User: Here is the target, a lactamase from the Parcubacteria group: MIITYHGGECLKFSQGDTTLVLNPHDKKSSFGGVRFGANVVAVSLHHPDFNATESITGNPFVIDTPGEYEVGEVGVRGYGILVNYDGEPRYNTIYQIHFEGINIVHLGALQDVDIDPKILGEFGDIDILILPIGGGDVLQVPAAAKLATKLEAHAVIPVHYDKAALTAFLKELDSAAQPLEKFTIKKKDLEALQGEVVVLSA

And here is the starting nanobody: QVQLVESGGGLVQPGGSLRLSCVASGFTSNFWMMNWFRQAPGKEREFVAGVVSPDDETYYADSVKGRFTVSRDDAKNTVYLQMNSLKPEDTGVYYCKRIDFGLNIELWGQGTQVTVSS

In silico complex, binder last:
């Protein structure tokens, strides 16, 4: 499986003929626009920073609400949490994704470390944790680092940040991670990792 | 064609009550948020109260908590804002906003004036 980061909270996951995109940002967003082909698009938040599904080609299946979905080889489970984003209450979906035997959790626009224990209990063994670290309307670095440690994921991918937040996050987790253009991995490679911070270049 | 129509605004004395309605038409999704906002003269629009479907969870700004209640009547496609113990600082234009996840759109109503004055 190949993972690339495109700024904001946007990631692309690919294996063979299957492509999943999370949180494509609109050209109106401060993150700018994106344009990809995909089979599946998942949207954590109804906001231009997350929901540019019209920019995704290939007639994707759109997941934009909590629930359980199975689309080809991609399993998705979504859990809704109210957040305040861009000056108002919004509905943030945490996604748990099963793809290529890999258990991926994307926290979306989470802003509070206190996740409902019923939701936490559904995560199981997290292979890849994706969480915002940039502060403001999302988790701040100290809280994000604490949550990443608490969840005990094999790999941790920070998203939604500026350079200062990334530097602080790496320091908080005592990580020497260098930016990668892509993360190419298999399930067995992740089993050897414990709390490995993976920084992806946008 | 989708539409939001607010009603129920008016002039009321301090301590009085009003009920605002937001009627949604043309929507087919069960997944949405309906948020009430208000704008006082010379001020920015501020969040007041809201509800999310299907969880039916209601949430409130601190300034209105305990005085305002959001409810819904799905048979009428309507969300209500019951405003009790009104104060002069509650004066403003009240807007409903719908975030419809199925249509991937945000829509504002036209607003209804609420004036709390003796």

Where do they meet?

Model: The nanobody covers the target's strand residues Leu82, Glu88, Pro89, Arg90 and Tyr91, and loop residues His46, Asn51 and Thr65. Numbering is sequential along each chain, not an antibody scheme. Every structure and binding effect here is computed, not measured.

User: Let the parent be the best design so far. Nanobody Asn104, in CDR3, lies against target His46 and hydrogen-bonds to it and Asn51. What does N104Y do?

Model: The variant is a poorer predicted binder. Tyrosine touches the target's His46 and Asp64 but makes neither hydrogen bond, which probably explains the loss.

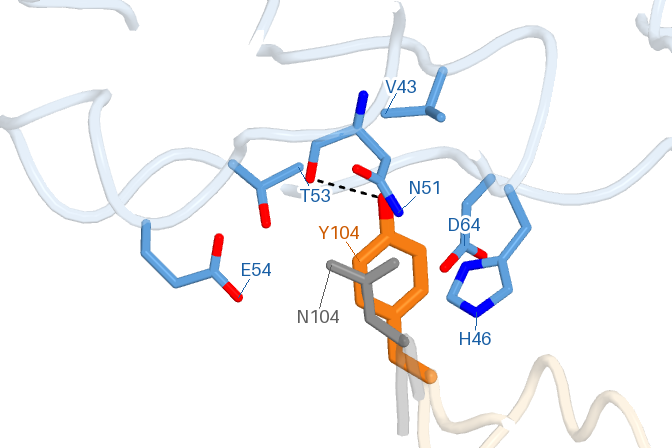
N104Y near target His46, Asn51 and Asp64, with the old side chain gray, the new one orange and target residues blue. Dashes in these pictures mark polar contacts in a single prediction; a bond that most other predictions lack is treated as absent in the text.

User: What about P54F + N104Y? Pro54, in CDR2, has no steady contact with the target.

Model: This pair is expected to enhance affinity and becomes the parent. Phe54 rests on target Pro66 and Tyr91. Tyr104 now meets His46, Asn51, Thr53 and Asp64, hydrogen-bonding to the last, while nanobody Asn35 gains a bond to Glu88. Since N104Y alone falls short, P54F makes the difference, probably by covering unused hydrophobic surface.

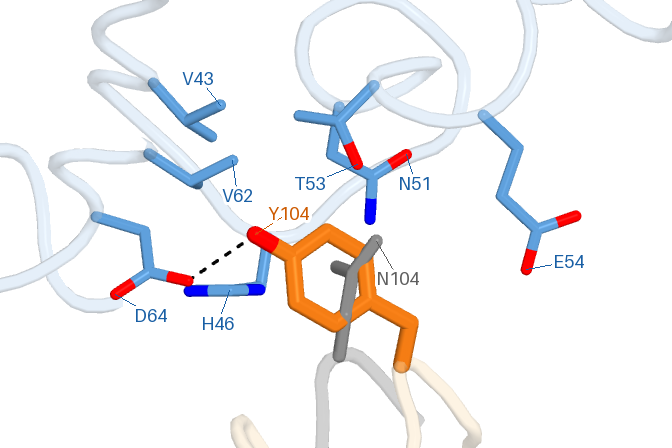
N104Y among target His46, Asn51, Thr53 and Asp64.

User: Glu57, also in CDR2, touches target Leu82. How does E57W fare?

Model: It is predicted to bind more tightly and is carried forward. Tryptophan spreads across Gly80, Ile81, Leu82 and Tyr91, a largely nonpolar patch that likely suits a broad ring better than a charge.

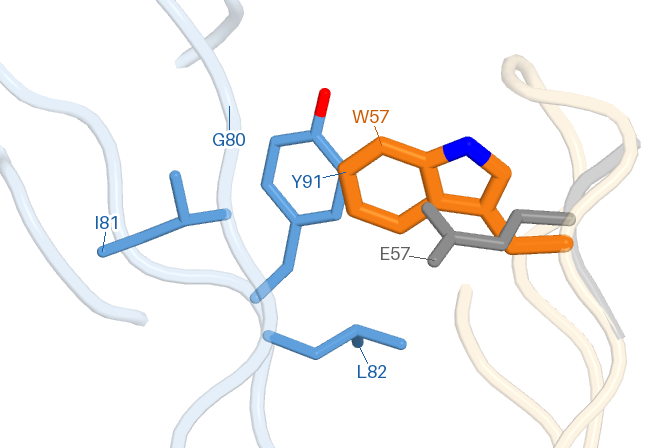
E57W beside target Gly80, Ile81, Leu82 and Tyr91.

User: Consider M33E + I99Y. In the parent, CDR1's Met33 contacts target Arg90 and Tyr91, and CDR3's Ile99 contacts Arg90.

Model: That is a far poorer predicted binder, with no reliable placement on the target. Burying a charge or crowding in a ring could each be responsible.

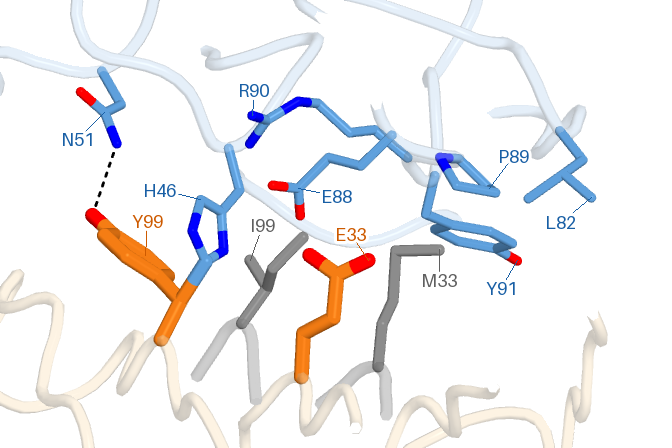
M33E + I99Y near target Glu88, Arg90 and Tyr91.

User: And F31V + F101V? Phe31, in CDR1, sits against target Thr65, and Phe101, in CDR3, against His46.

Model: Together they are expected to reduce affinity. Val31 still touches Thr65, and Val101 touches His46 and Asp64. Smaller side chains may fill the space less well, though neither mutation is tested alone.

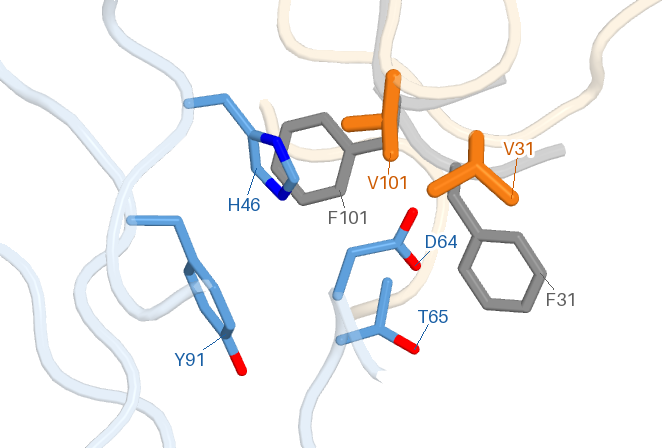
F101V + F31V near target His46, Asp64 and Thr65.

User: Trp57 covers target Gly80 through Leu82 plus Tyr91, and Tyr104 bonds to Asp64. What happens with W57F + Y104F?

Model: The variant is predicted to bind much more weakly. Phe57 reaches only Leu82, while Phe104 keeps most of its neighbours but lacks the hydroxyl for bonding to Asp64. Both losses plausibly matter.

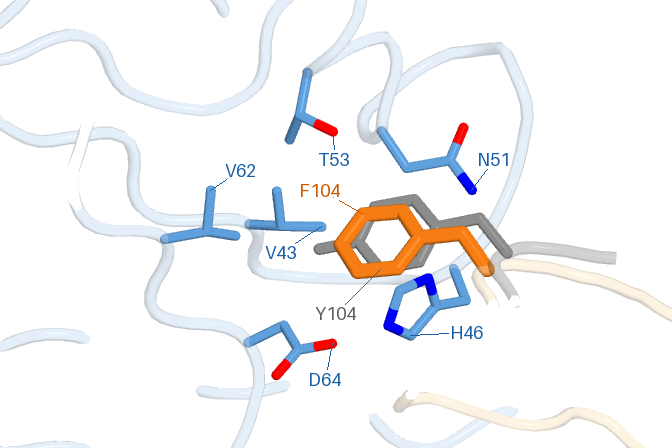
Y104F among target His46, Thr53, Val62 and Asp64.

User: What if that same Tyr104 grows, with Y104W?

Model: Expected affinity drops sharply. Tryptophan still bonds to target Asp64 but trades Asn51 for Val62, and nanobody Asn35 loses its bond to Glu88. The larger ring may shift the whole fit.

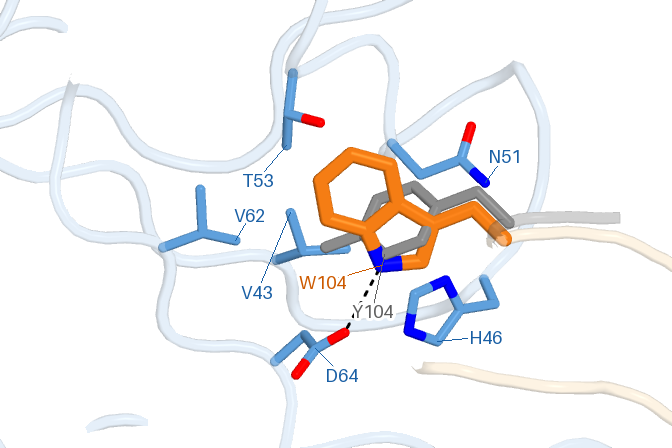
Y104W among target Asn51, Val62 and Asp64.

User: Asn35, in CDR1, hydrogen-bonds to target Glu88 and the Pro89 backbone. Glu106, in CDR3, forms a salt bridge with Arg90 but lies near the like-charged Glu88. How about N35F + E106K?

Model: It is a much poorer predicted binder, and its position on the target is uncertain. Phenylalanine cannot make those hydrogen bonds, and lysine would face a positive arginine, so either could be the cause.

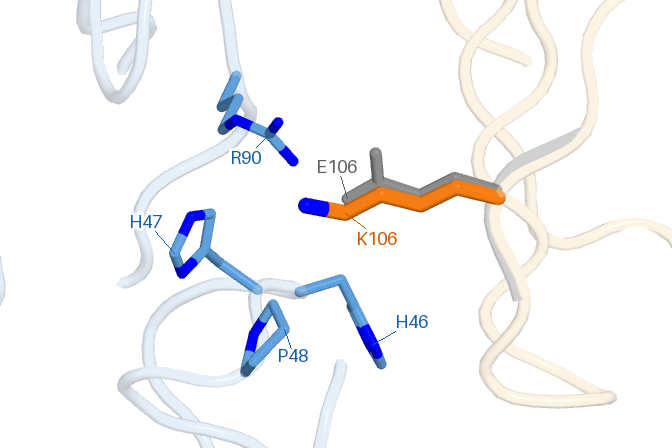
E106K laid onto the parent's pose, near target His46 and Arg90.

User: Try N35R + Y59G. Besides changing Asn35, it replaces a CDR2 tyrosine resting on target Leu82 and Pro89.

Model: These mutations are expected to reduce affinity greatly, and no dependable complex emerges. Arginine could pair with Glu88 in principle but may be too long, while glycine gives up the ring's contacts.

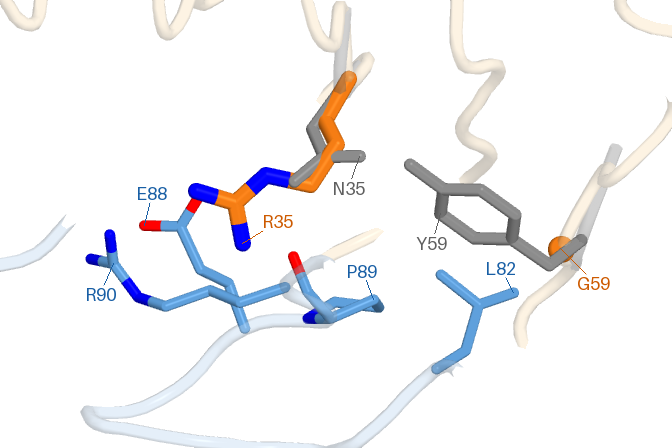
N35R + Y59G laid onto the parent's pose, near target Leu82, Glu88 and Pro89.

User: Val52, in CDR2, touches target Tyr91, and Glu106 pairs with Arg90. What of V52Y + E106Y?

Model: Predicted binding is far weaker, again without a trustworthy pose. Crowding near Tyr91 and losing the salt bridge are both possible reasons.

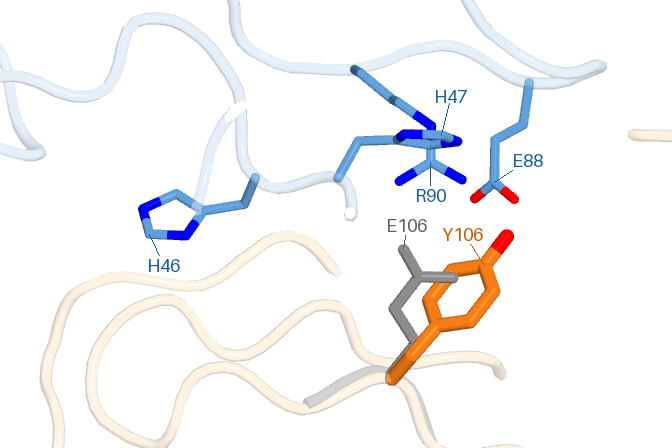
E106Y laid onto the parent's pose, near target Glu88 and Arg90.

User: And V52I + I99F, where the old residues meet target Tyr91 and Arg90 respectively?

Model: This variant is predicted to bind much more weakly. Ile52 stays on Tyr91, but Phe99 meets His46 instead of Arg90, and nanobody Tyr104 loses its bond to Asp64. The extra bulk may displace CDR3.

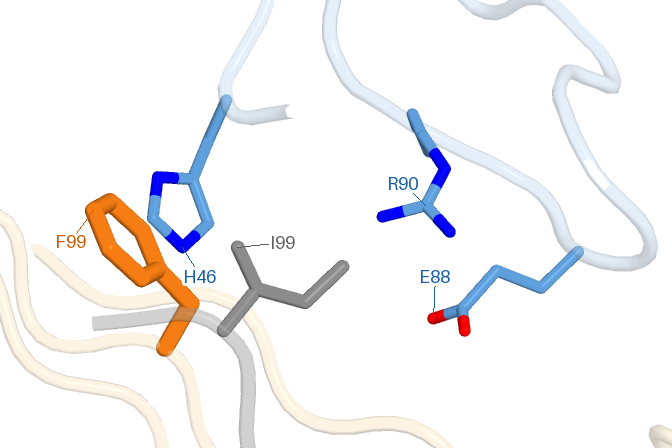
I99F near target His46, Glu88 and Arg90.

User: Phe101 and Tyr104 both lean on target His46. What does F101I + Y104H do?

Model: It makes a far poorer predicted binder. Ile101 touches only Asp64, while His104 bonds to Asp64 and otherwise meets just Thr53. Both leave His46, suggesting that the hydrogen bond is not enough without the surrounding ring contacts.

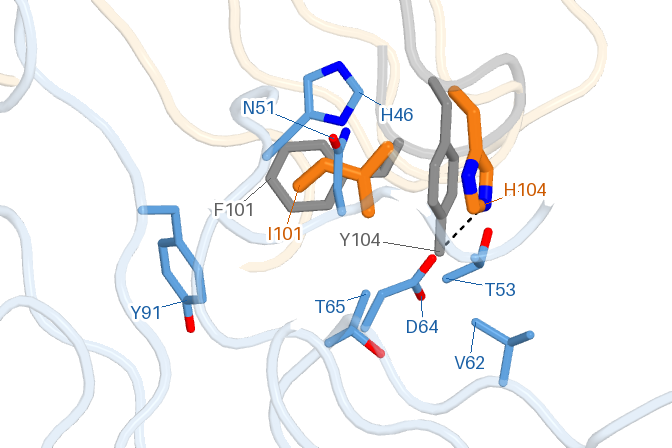
Y104H + F101I near target His46, Thr53 and Asp64.

User: How about I99Q + F101H, putting polar residues where Ile99 meets target Arg90 and Phe101 meets His46?

Model: The pair is expected to reduce affinity. Gln99 bonds to Glu88 and the Pro89 backbone, and His101 stays on His46, but nanobody Phe54 leaves Tyr91. The new bonds may not repay the cost of burying polar groups.

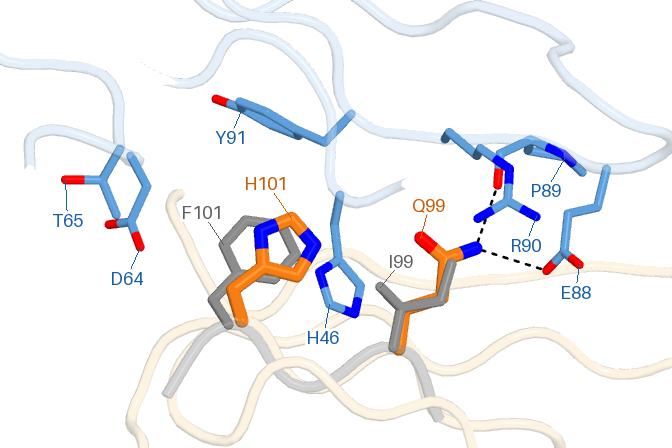
I99Q + F101H near target His46, Glu88 and Pro89.

User: What does N35Y do alone, replacing the residue bonded to target Glu88 and Pro89?

Model: It is predicted to bind far more weakly, and the model cannot place it with confidence. The ring is probably too large for asparagine's niche.

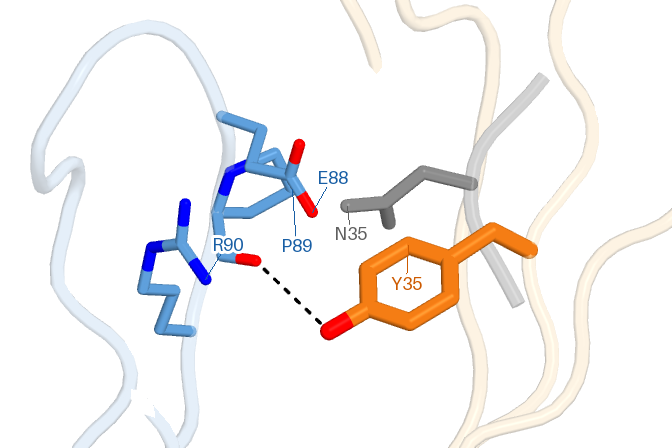
N35Y beside target Glu88, Pro89 and Arg90.

User: And F101S alone, swapping out the ring on target His46?

Model: A large reduction in affinity is expected. Serine still touches His46, but nanobody Asp55 loses its hydrogen bond and other contact with Tyr91. The ring may help brace the neighbouring interface.

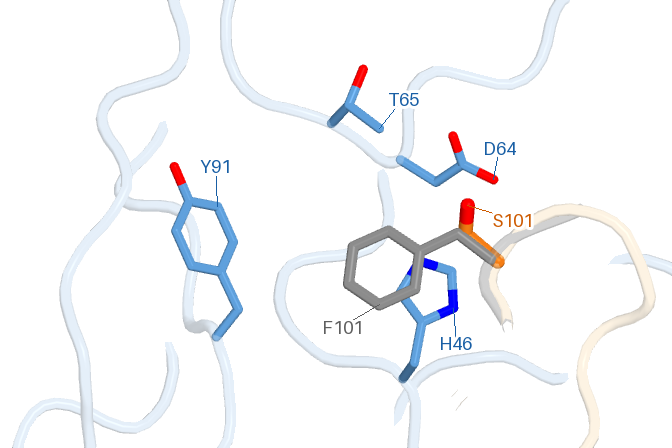
F101S near target His46, Asp64 and Tyr91.

User: Phe31 rests on target Thr65, and Phe101 on His46. What about F31N + F101W?

Model: This is a better predicted binder and becomes the parent. Asn31 keeps Thr65, while Trp101 spans His46, Asp64 and Tyr91 and hydrogen-bonds to the Asp64 backbone. The indole's size and NH group offer a plausible explanation, but the two mutations are not separated.

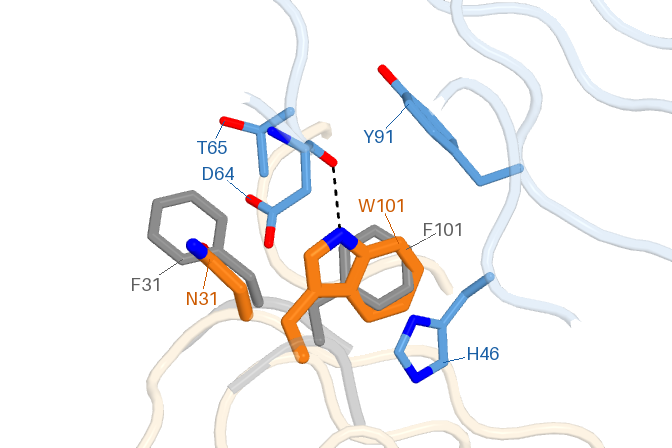
F101W + F31N near target His46, Asp64, Thr65 and Tyr91.

User: Asn35 bonds to target Glu88 and Pro89, and CDR2's Asp55 to Tyr91. How does N35S + D55N fare?

Model: Predicted binding is much weaker, with no convincing pose. Serine may be too short to reach its partners, and neutral asparagine may accept Tyr91's hydrogen bond less well.

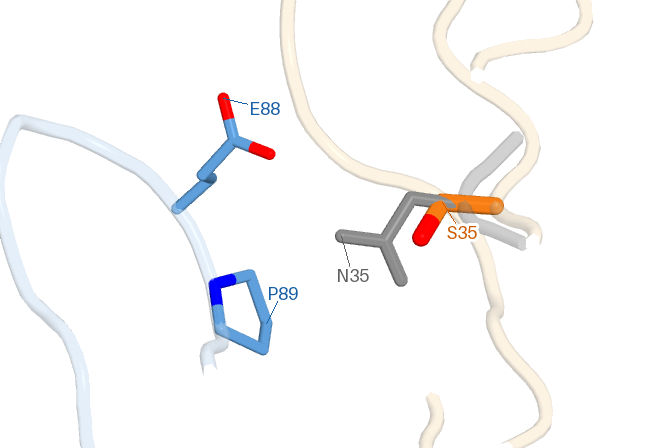
N35S laid onto the parent's pose, near target Glu88 and Pro89.

User: Which design is best overall?

Model: The one carrying F31N + P54F + E57W + F101W + N104Y, a far better predicted binder than the start, with a confidently modelled interface: QVQLVESGGGLVQPGGSLRLSCVASGFTSNNWMMNWFRQAPGKEREFVAGVVSFDDWTYYADSVKGRFTVSRDDAKNTVYLQMNSLKPEDTGVYYCKRIDWGLYIELWGQGTQVTVSS

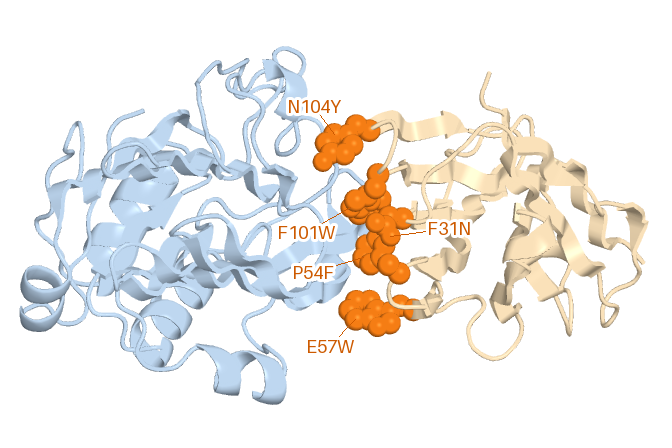
The whole final complex, with the target pale blue, the nanobody pale orange and side chains that differ from the start as orange spheres.

User: So what does this target want from a binder?

Model: The predictions favor aromatic rings around target Tyr91: nanobody Phe54 reaching Pro66, Trp57 covering Gly80 through Leu82, and Trp101 extending to His46 and Asp64. With Phe54 present, tyrosine at 104 outdoes tryptophan, apparently combining a good fit with a bond to Asp64. Position 31 can do without a ring, at least alongside Trp101.

They also favor keeping the polar partners: nanobody Asn35 and Lys97 at target Glu88, Glu106 at Arg90, and Asp55 at Tyr91. Avoid a ring at 35, a small residue at 101 and, on evidence from paired mutations only, extra bulk at 52 or 99.